# Mutating a nanobody against ribosomal protein bL21

The target was bacterial large ribosomal subunit protein bL21.

Target sequence: MYAVIQNGGKQYRVAPGDVIRVEKLEAAEGQTVDLNPVLMVSDDQGARVGNPVLAGASVTAKVKSHGRADKIKIFKMRRRKHYRKTQGHRQYYTELEITGIK

Starting nanobody, numbered sequentially along the chain: EVQLVESGGGLVQPGGSLRLSCAASGSISGAFLGAWYRQAPGKGRELVAGIFTDGFAIYADSVKGRFTISRDNAKNTLYLQMNSLRPEDTAVYYCAFIVLSEERGGLLFYWGQGTLVTVSS

Co-folded model of the target and the binder:
Amino acid sequence: MYAVIQNGGKQYRVAPGDVIRVEKLEAAEGQTVDLNPVLMVSDDQGARVGNPVLAGASVTAKVKSHGRADKIKIFKMRRRKHYRKTQGHRQYYTELEITGIK
Amino acid sequence: EVQLVESGGGLVQPGGSLRLSCAASGSISGAFLGAWYRQAPGKGRELVAGIFTDGFAIYADSVKGRFTISRDNAKNTLYLQMNSLRPEDTAVYYCAFIVLSEERGGLLFYWGQGTLVTVSS
Repeated sequence: MYAVIQNGGKQYRVAPGDVIRVEKLEAAEGQTVDLNPVLMVSDDQGARVGNPVLAGASVTAKVKSHGRADKIKIFKMRRRKHYRKTQGHRQYYTELEITGIK
Repeated sequence: EVQLVESGGGLVQPGGSLRLSCAASGSISGAFLGAWYRQAPGKGRELVAGIFTDGFAIYADSVKGRFTISRDNAKNTLYLQMNSLRPEDTAVYYCAFIVLSEERGGLLFYWGQGTLVTVSS
């Protein structure tokens, strides 16, 4: 059993228990969220594919953590204003555990 | 624009085999899923088999073990090998290439015109 969801221009083929990183969500750690849109679901009843999306399906996940993939050097140069301006690229993410597909 | 041309349909006896082909013209850039659907008289169109670009294949339970989907990305061609055919497999079979569309916020289907498969004595 699995689903395919789209988030932030990326597609994730997920099953219950999988852990994925997505673009940061505002939900708190431990909170359950619904992931959308769902593009398809495959289960023991067969596969359903959306056109354009599968509106009747839902994928639930639990927020495990939030993080940032950033460049470490920029913190040590914080006292120099010029270097703070060059700290531009941020990759904030939310780590989710898939809890259910229906 | 993408055009899909199915071939390989026809009349076959129960237990027989057919191989369907679907040739795509034009660019199928970003194809998410190549698929075969079928529609029997008086029924809705249902997914028979699909194959992702990485080769992962999915099948309806009713055809699992009897049908095999395959894909030749170099030729933009999708195949369905149908073995051990049964009368309930009688339907119009449609090829689809399914792509991700930023404009639609989801999947966009390109459909073929269909090829009839009849399984009868």

All structures and binding outcomes here were predicted by computation, and none was measured.

## Arginine in place of Val99

Val99, in the binder's CDR3 loop, had no steady contact with the target. The change to arginine was predicted to hurt binding badly relative to the starting design. No reliable model of the complex emerged, possibly because the long, charged side chain disturbed the loop.

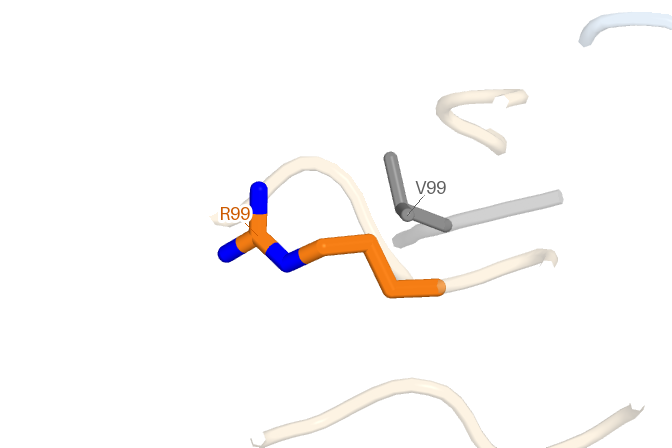
Arginine (orange) in place of Val99 (gray), with no target residue (blue in other close-ups) near enough to draw. These views use one predicted model apiece and draw its polar contacts as dashes; the discussion ignores those that don't recur across predictions.

## Leucine in place of Phe32, tryptophan in place of Phe56

Phe32 in CDR1 rested on target Val4 and Met40, and Phe56 in CDR2 on target Tyr2 and Arg13. The predicted outcome for engagement of the target was a loss. The candidate could not be placed with confidence; removing one ring or enlarging the other may have spoiled the fit.

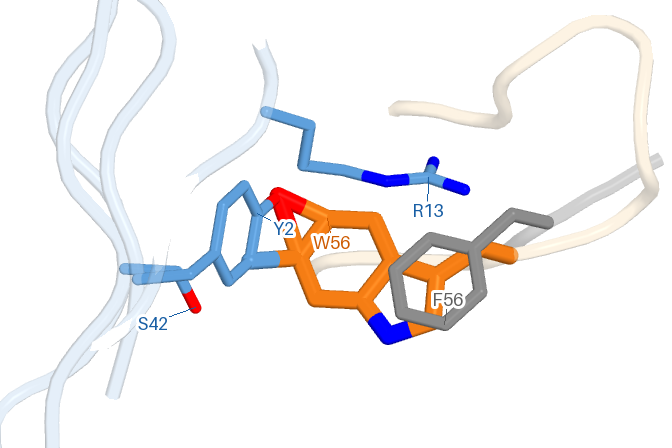
Tryptophan in place of Phe56, with target Tyr2, Arg13 and Ser42.

## Glycine, leucine, aspartate and tyrosine in place of Phe52, Ile58, Leu100 and Leu107

In CDR2, Phe52 touched target Val4 and Met40, and Ile58 touched target Tyr2. In CDR3, Leu100 met target Gln11, while Leu107 lay against target Leu39 and shared a backbone hydrogen bond with target Pro52. The computed verdict was a probable severe impairment. The binding geometry was uncertain, perhaps because both loops lost nonpolar packing at once.

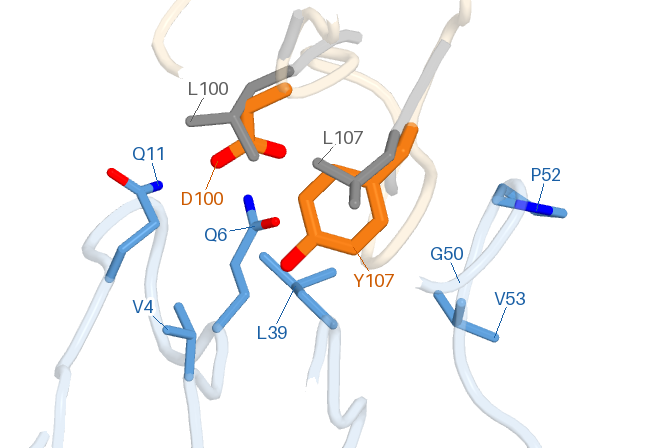
Tyrosine and aspartate in place of Leu107 and Leu100, overlaid on the earlier pose near target Gln11, Leu39 and Pro52.

## Glutamate, valine, methionine and serine in place of Phe56, Gly106, Leu107 and Phe109

Besides altering the binder's Phe56 and Leu107, this candidate replaced Gly106, which grazed target Gln6, Leu39, Pro52 and Val53, and Phe109, which covered target Val49, Gly50 and Asn51. Due to these mutations, the modelled interaction was greatly undermined. No new contacts could be trusted, though losing two aromatic rings was a plausible cause.

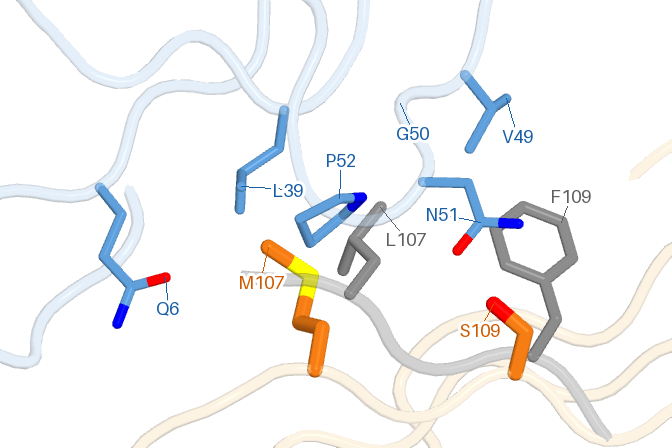
Methionine and serine in place of Leu107 and Phe109, overlaid on the earlier pose near target Leu39, Val49 and Asn51.

## Tyrosine in place of Gly106

Binder Gly106, only lightly in contact with the target, was now mutated alone. Predicted affinity went down sharply, and the complex was poorly defined. The loop may have lacked room for a ring, or needed a backbone shape that glycine adopts easily.

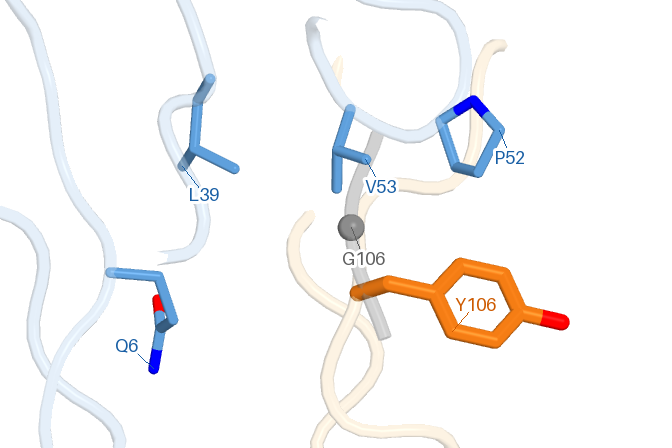
Tyrosine in place of Gly106, with target Gln6, Leu39, Pro52 and Val53.

## Leucine in place of Phe52, histidine in place of Phe56

Between them, these CDR2 phenylalanines covered target Tyr2, Val4, Arg13 and Met40. The change was predicted to be about neutral for binding, so the starting nanobody remained the best design so far.

Leu52 only brushed the target, while His56 kept the packing on target Tyr2 and Arg13 and added a hydrogen bond to that tyrosine. Binder Leu33 took over contact with target Val49 from Phe109, and binder Ile58 lost its contact with target Tyr2. Gains and losses appeared to cancel.

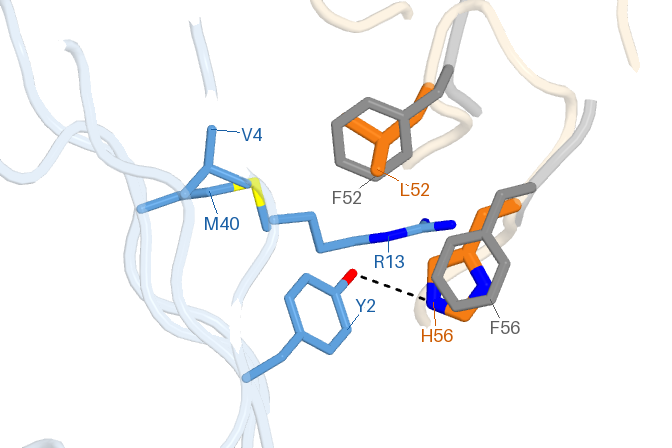
Leucine and histidine in place of Phe52 and Phe56, with target Tyr2, Val4, Arg13 and Met40.

## Valine in place of Phe32, leucine in place of Arg104

Binder Phe32 sat on target Val4 and Met40, while Arg104 in CDR3 hydrogen-bonded to target Asn51 and leaned on Pro52. The computed outcome for engagement was a large loss, with no dependable placement. Valine has less reach than phenylalanine and leucine's side chain cannot hydrogen-bond, so either could have contributed.

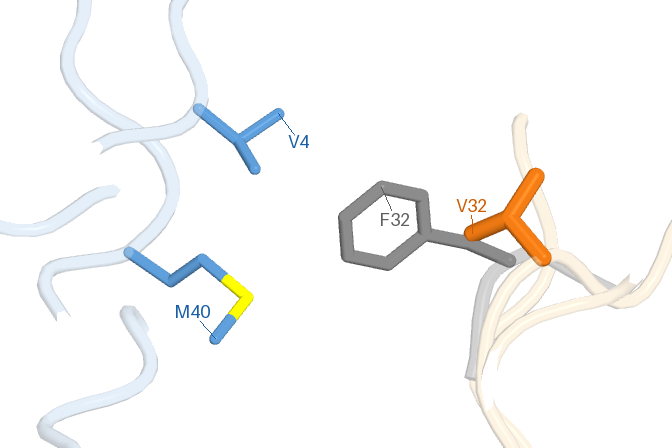
Valine in place of Phe32, overlaid on the earlier pose near target Val4 and Met40.

## Arginine in place of Val99, glycine in place of Arg104

Binder Val99 had no regular partner, whereas Arg104 engaged target Asn51 and Pro52. The prediction for this pair was a probable major impairment. The interface was left undetermined, and since Arg99 had fared badly alone, the glycine's effect could not be judged.

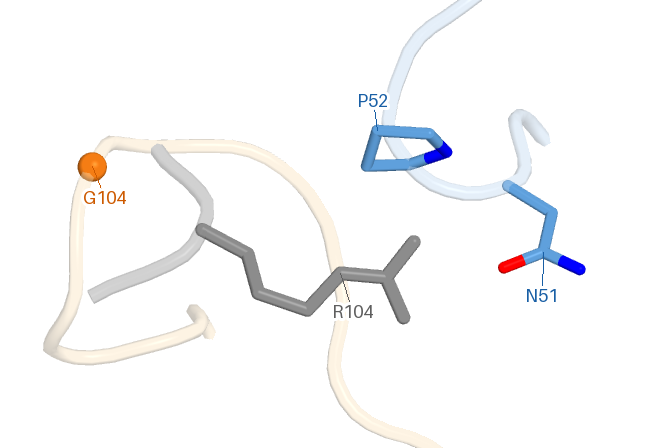
Glycine in place of Arg104, with target Asn51 and Pro52.

## Glutamate in place of Gly105, isoleucine in place of Leu107

In CDR3, Gly105 skimmed target Pro37 and Val53, and Leu107 held target Leu39 and Pro52. Due to these mutations, the predicted interaction was heavily undermined, and no convincing complex formed. A charge beside nonpolar residues, or branching next to the hydrogen-bonded backbone, might have been responsible.

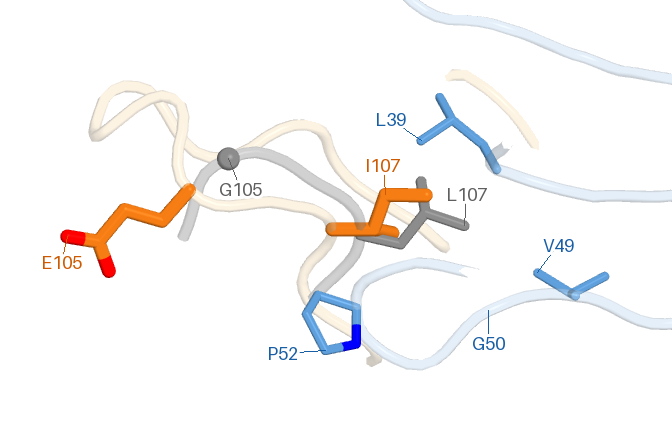
Isoleucine and glutamate in place of Leu107 and Gly105, with target Leu39, Val49, Gly50 and Pro52.

## Arginines in place of Ser101 and Glu102

Neither CDR3 residue touched the target consistently. Predicted affinity for the candidate went down, and its position on the target was unclear. The contacts offered no explanation, although crowding positive charges near binder Arg104 could have altered the loop.

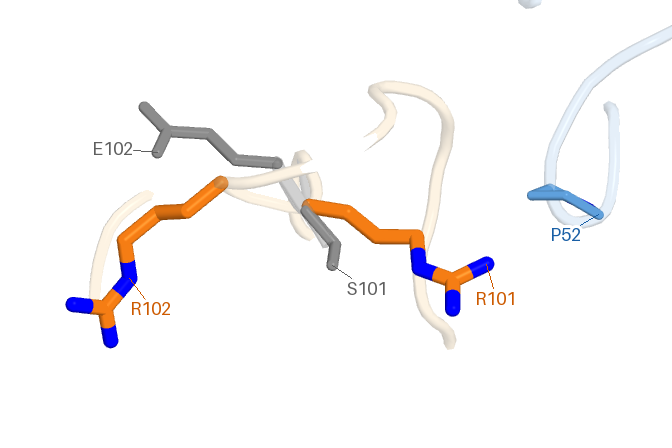
Arginines in place of Ser101 and Glu102, with target Pro52.

## Arginine in place of Thr53, glutamate in place of Leu108

Thr53 in CDR2 and Leu108 in CDR3 also lacked steady target contacts. The change was predicted to help binding, and this candidate became the best design so far. Neither new residue engaged the target steadily, so the contacts did not explain the gain.

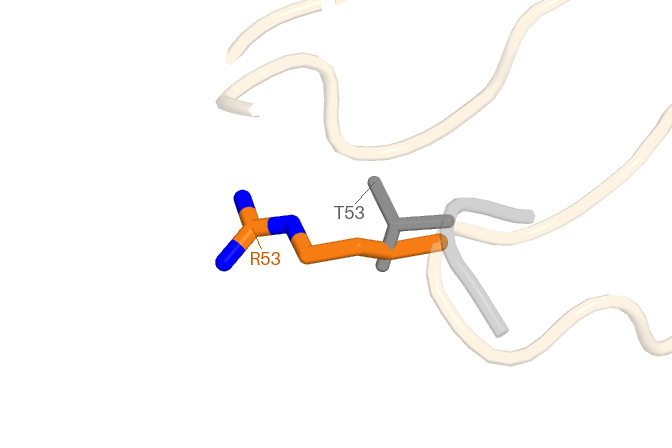
Arginine in place of Thr53, with no target residue near enough to draw.

## Tryptophan in place of Leu107

In the updated binder, Leu107 touched target Leu39 and Gly50 and kept its backbone bond to Pro52. The predicted outcome for engagement was a large loss against the best design so far. No credible arrangement was found, suggesting that the bulky indole did not fit where leucine had.

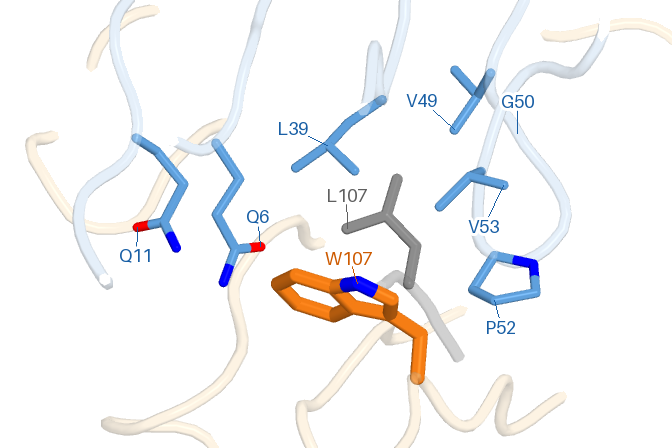
Tryptophan in place of Leu107, with target residues including Leu39, Gly50 and Pro52.

## Isoleucine, tyrosine, valine and serine in place of Phe56, Ile98, Leu100 and Leu107

Binder Phe56 lay on target Tyr2 and Arg13, and Ile98 in CDR3 just reached target Val49. Binder Leu100 and Leu107 covered target Gln11, Leu39 and Gly50. The modelled effect on binding was a probable steep impairment, with contacts too uncertain to read. Shortening both leucines may have cost packing, but no mutation was isolated.

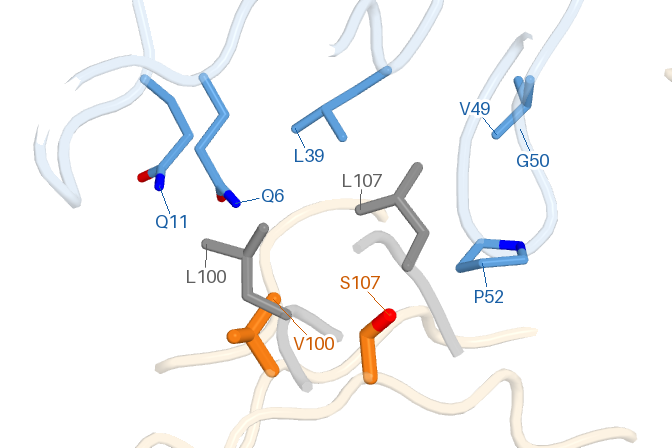
Serine and valine in place of Leu107 and Leu100, overlaid on the earlier pose near target Gln11, Leu39 and Pro52.

## Aspartate in place of Ile58

Ile58 in CDR2 rested against target Tyr2. Due to this mutation, the predicted interaction was strongly reinforced, and the candidate became the best design so far.

Asp58 still lay against target Tyr2 and now hydrogen-bonded to both it and Ser42. Those target side chains carry hydroxyl groups, which probably suited a carboxylate better than a hydrocarbon. Binder Phe32 and Leu33 also gained contact with target Leu39 and Met40, respectively, suggesting closer seating of CDR1.

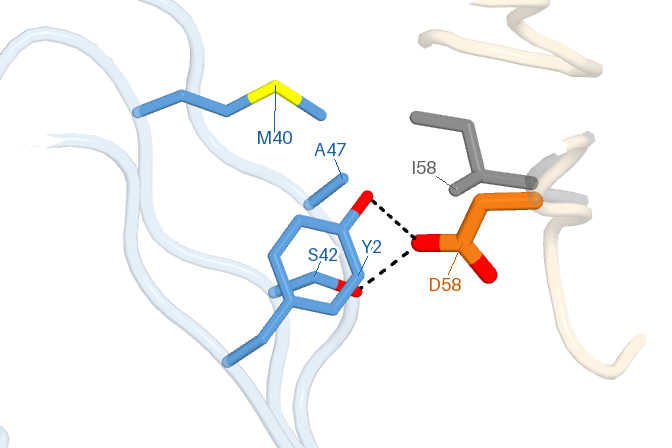
Aspartate in place of Ile58, with target Tyr2, Met40, Ser42 and Ala47.

## Leucine, proline, arginine and proline in place of Gly34, Ala57, Ser101 and Gly105

Gly34 in CDR1, Ala57 in CDR2 and Ser101 in CDR3 had no lasting target contacts, while binder Gly105 grazed target Gln6, Pro37 and Val53. Predicted affinity went up, and all four mutations were carried forward.

Arg101 now leaned on target Pro52, Pro105 met target Pro37, and the backbone of binder Gly106 hydrogen-bonded to target Gln6. Binder Arg104 let go of target Asn51 and Pro52, and Leu107 of target Gly50. Leu34 and Pro57 found no steady partners. Proline may have stiffened CDR3 in a useful shape, but the gain belonged to the set.

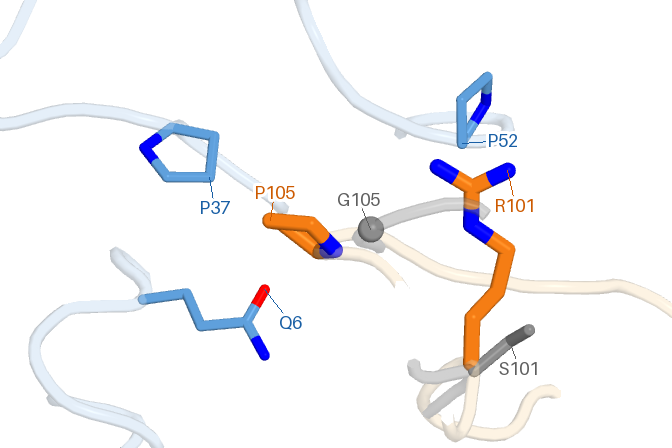
Proline and arginine in place of Gly105 and Ser101, with target Gln6, Pro37 and Pro52.

## Glycine in place of Leu107, histidine in place of Phe109

Binder Leu107 still engaged target Leu39 and Pro52, and Phe109 covered target Val49 and Asn51. The change was predicted to hurt binding severely and was not kept. The candidate had no well-defined placement, probably because CDR3 lost nonpolar surface.

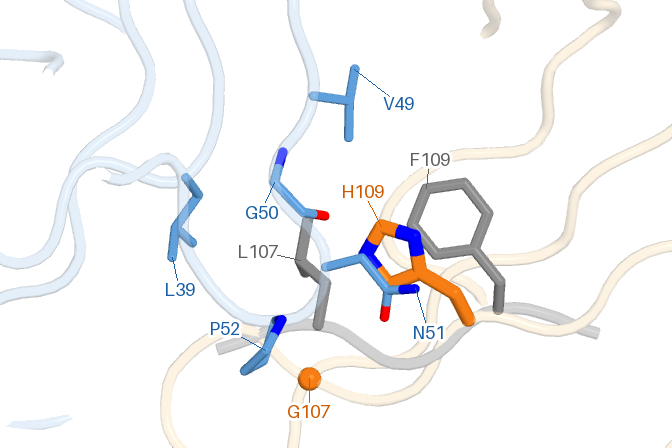
Glycine and histidine in place of Leu107 and Phe109, with target Leu39, Val49, Asn51 and Pro52.

## The final design and what the predictions favored

The best design overall carried Leu34, Arg53, Pro57, Asp58, Arg101, Pro105 and Glu108. It was predicted to bind far better than the start, with a confidently modelled interface.

Final sequence: EVQLVESGGGLVQPGGSLRLSCAASGSISGAFLLAWYRQAPGKGRELVAGIFRDGFPDYADSVKGRFTISRDNAKNTLYLQMNSLRPEDTAVYYCAFIVLREERPGLEFYWGQGTLVTVSS

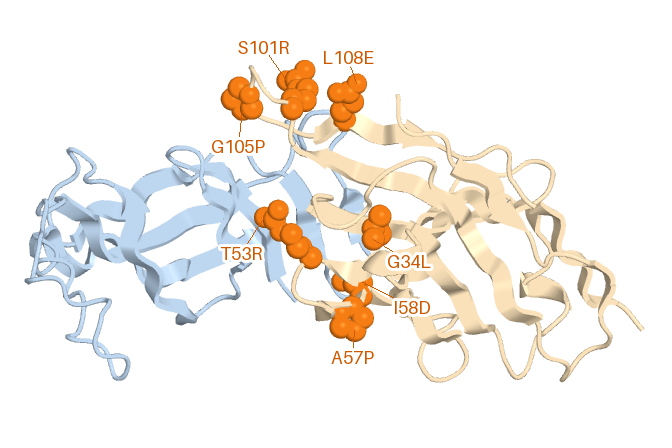
The final complex, with the target pale blue, the binder pale orange and the mutated side chains as orange spheres.

The predictions favored nonpolar packing supported by well-placed polar groups. Binder Phe32, Leu33 and Phe52 covered the target's Val4, Leu39 and Met40 patch, and framework Leu47 met target Ala47. Around target Tyr2, Arg13 and Ser42, the models favored a ring at binder position 56, a salt bridge from Asp54 to the arginine, and especially aspartate at 58, the only gain traced to a single mutation.

In CDR3, the favored arrangement had leucines at 100 and 107 against target Gln11 and Leu39, phenylalanine at 109 against target Val49, and backbone hydrogen bonds to target Gln6 and Pro52. Binder Arg101 and Pro105 added contacts, but improved the prediction only as part of a group.

The predictions argued most directly against arginine at binder position 99, tyrosine at 106 and tryptophan at 107. Every candidate that replaced binder Phe32, Leu100, Leu107 or Phe109 also fared worse, though nearly all of those carried other mutations too.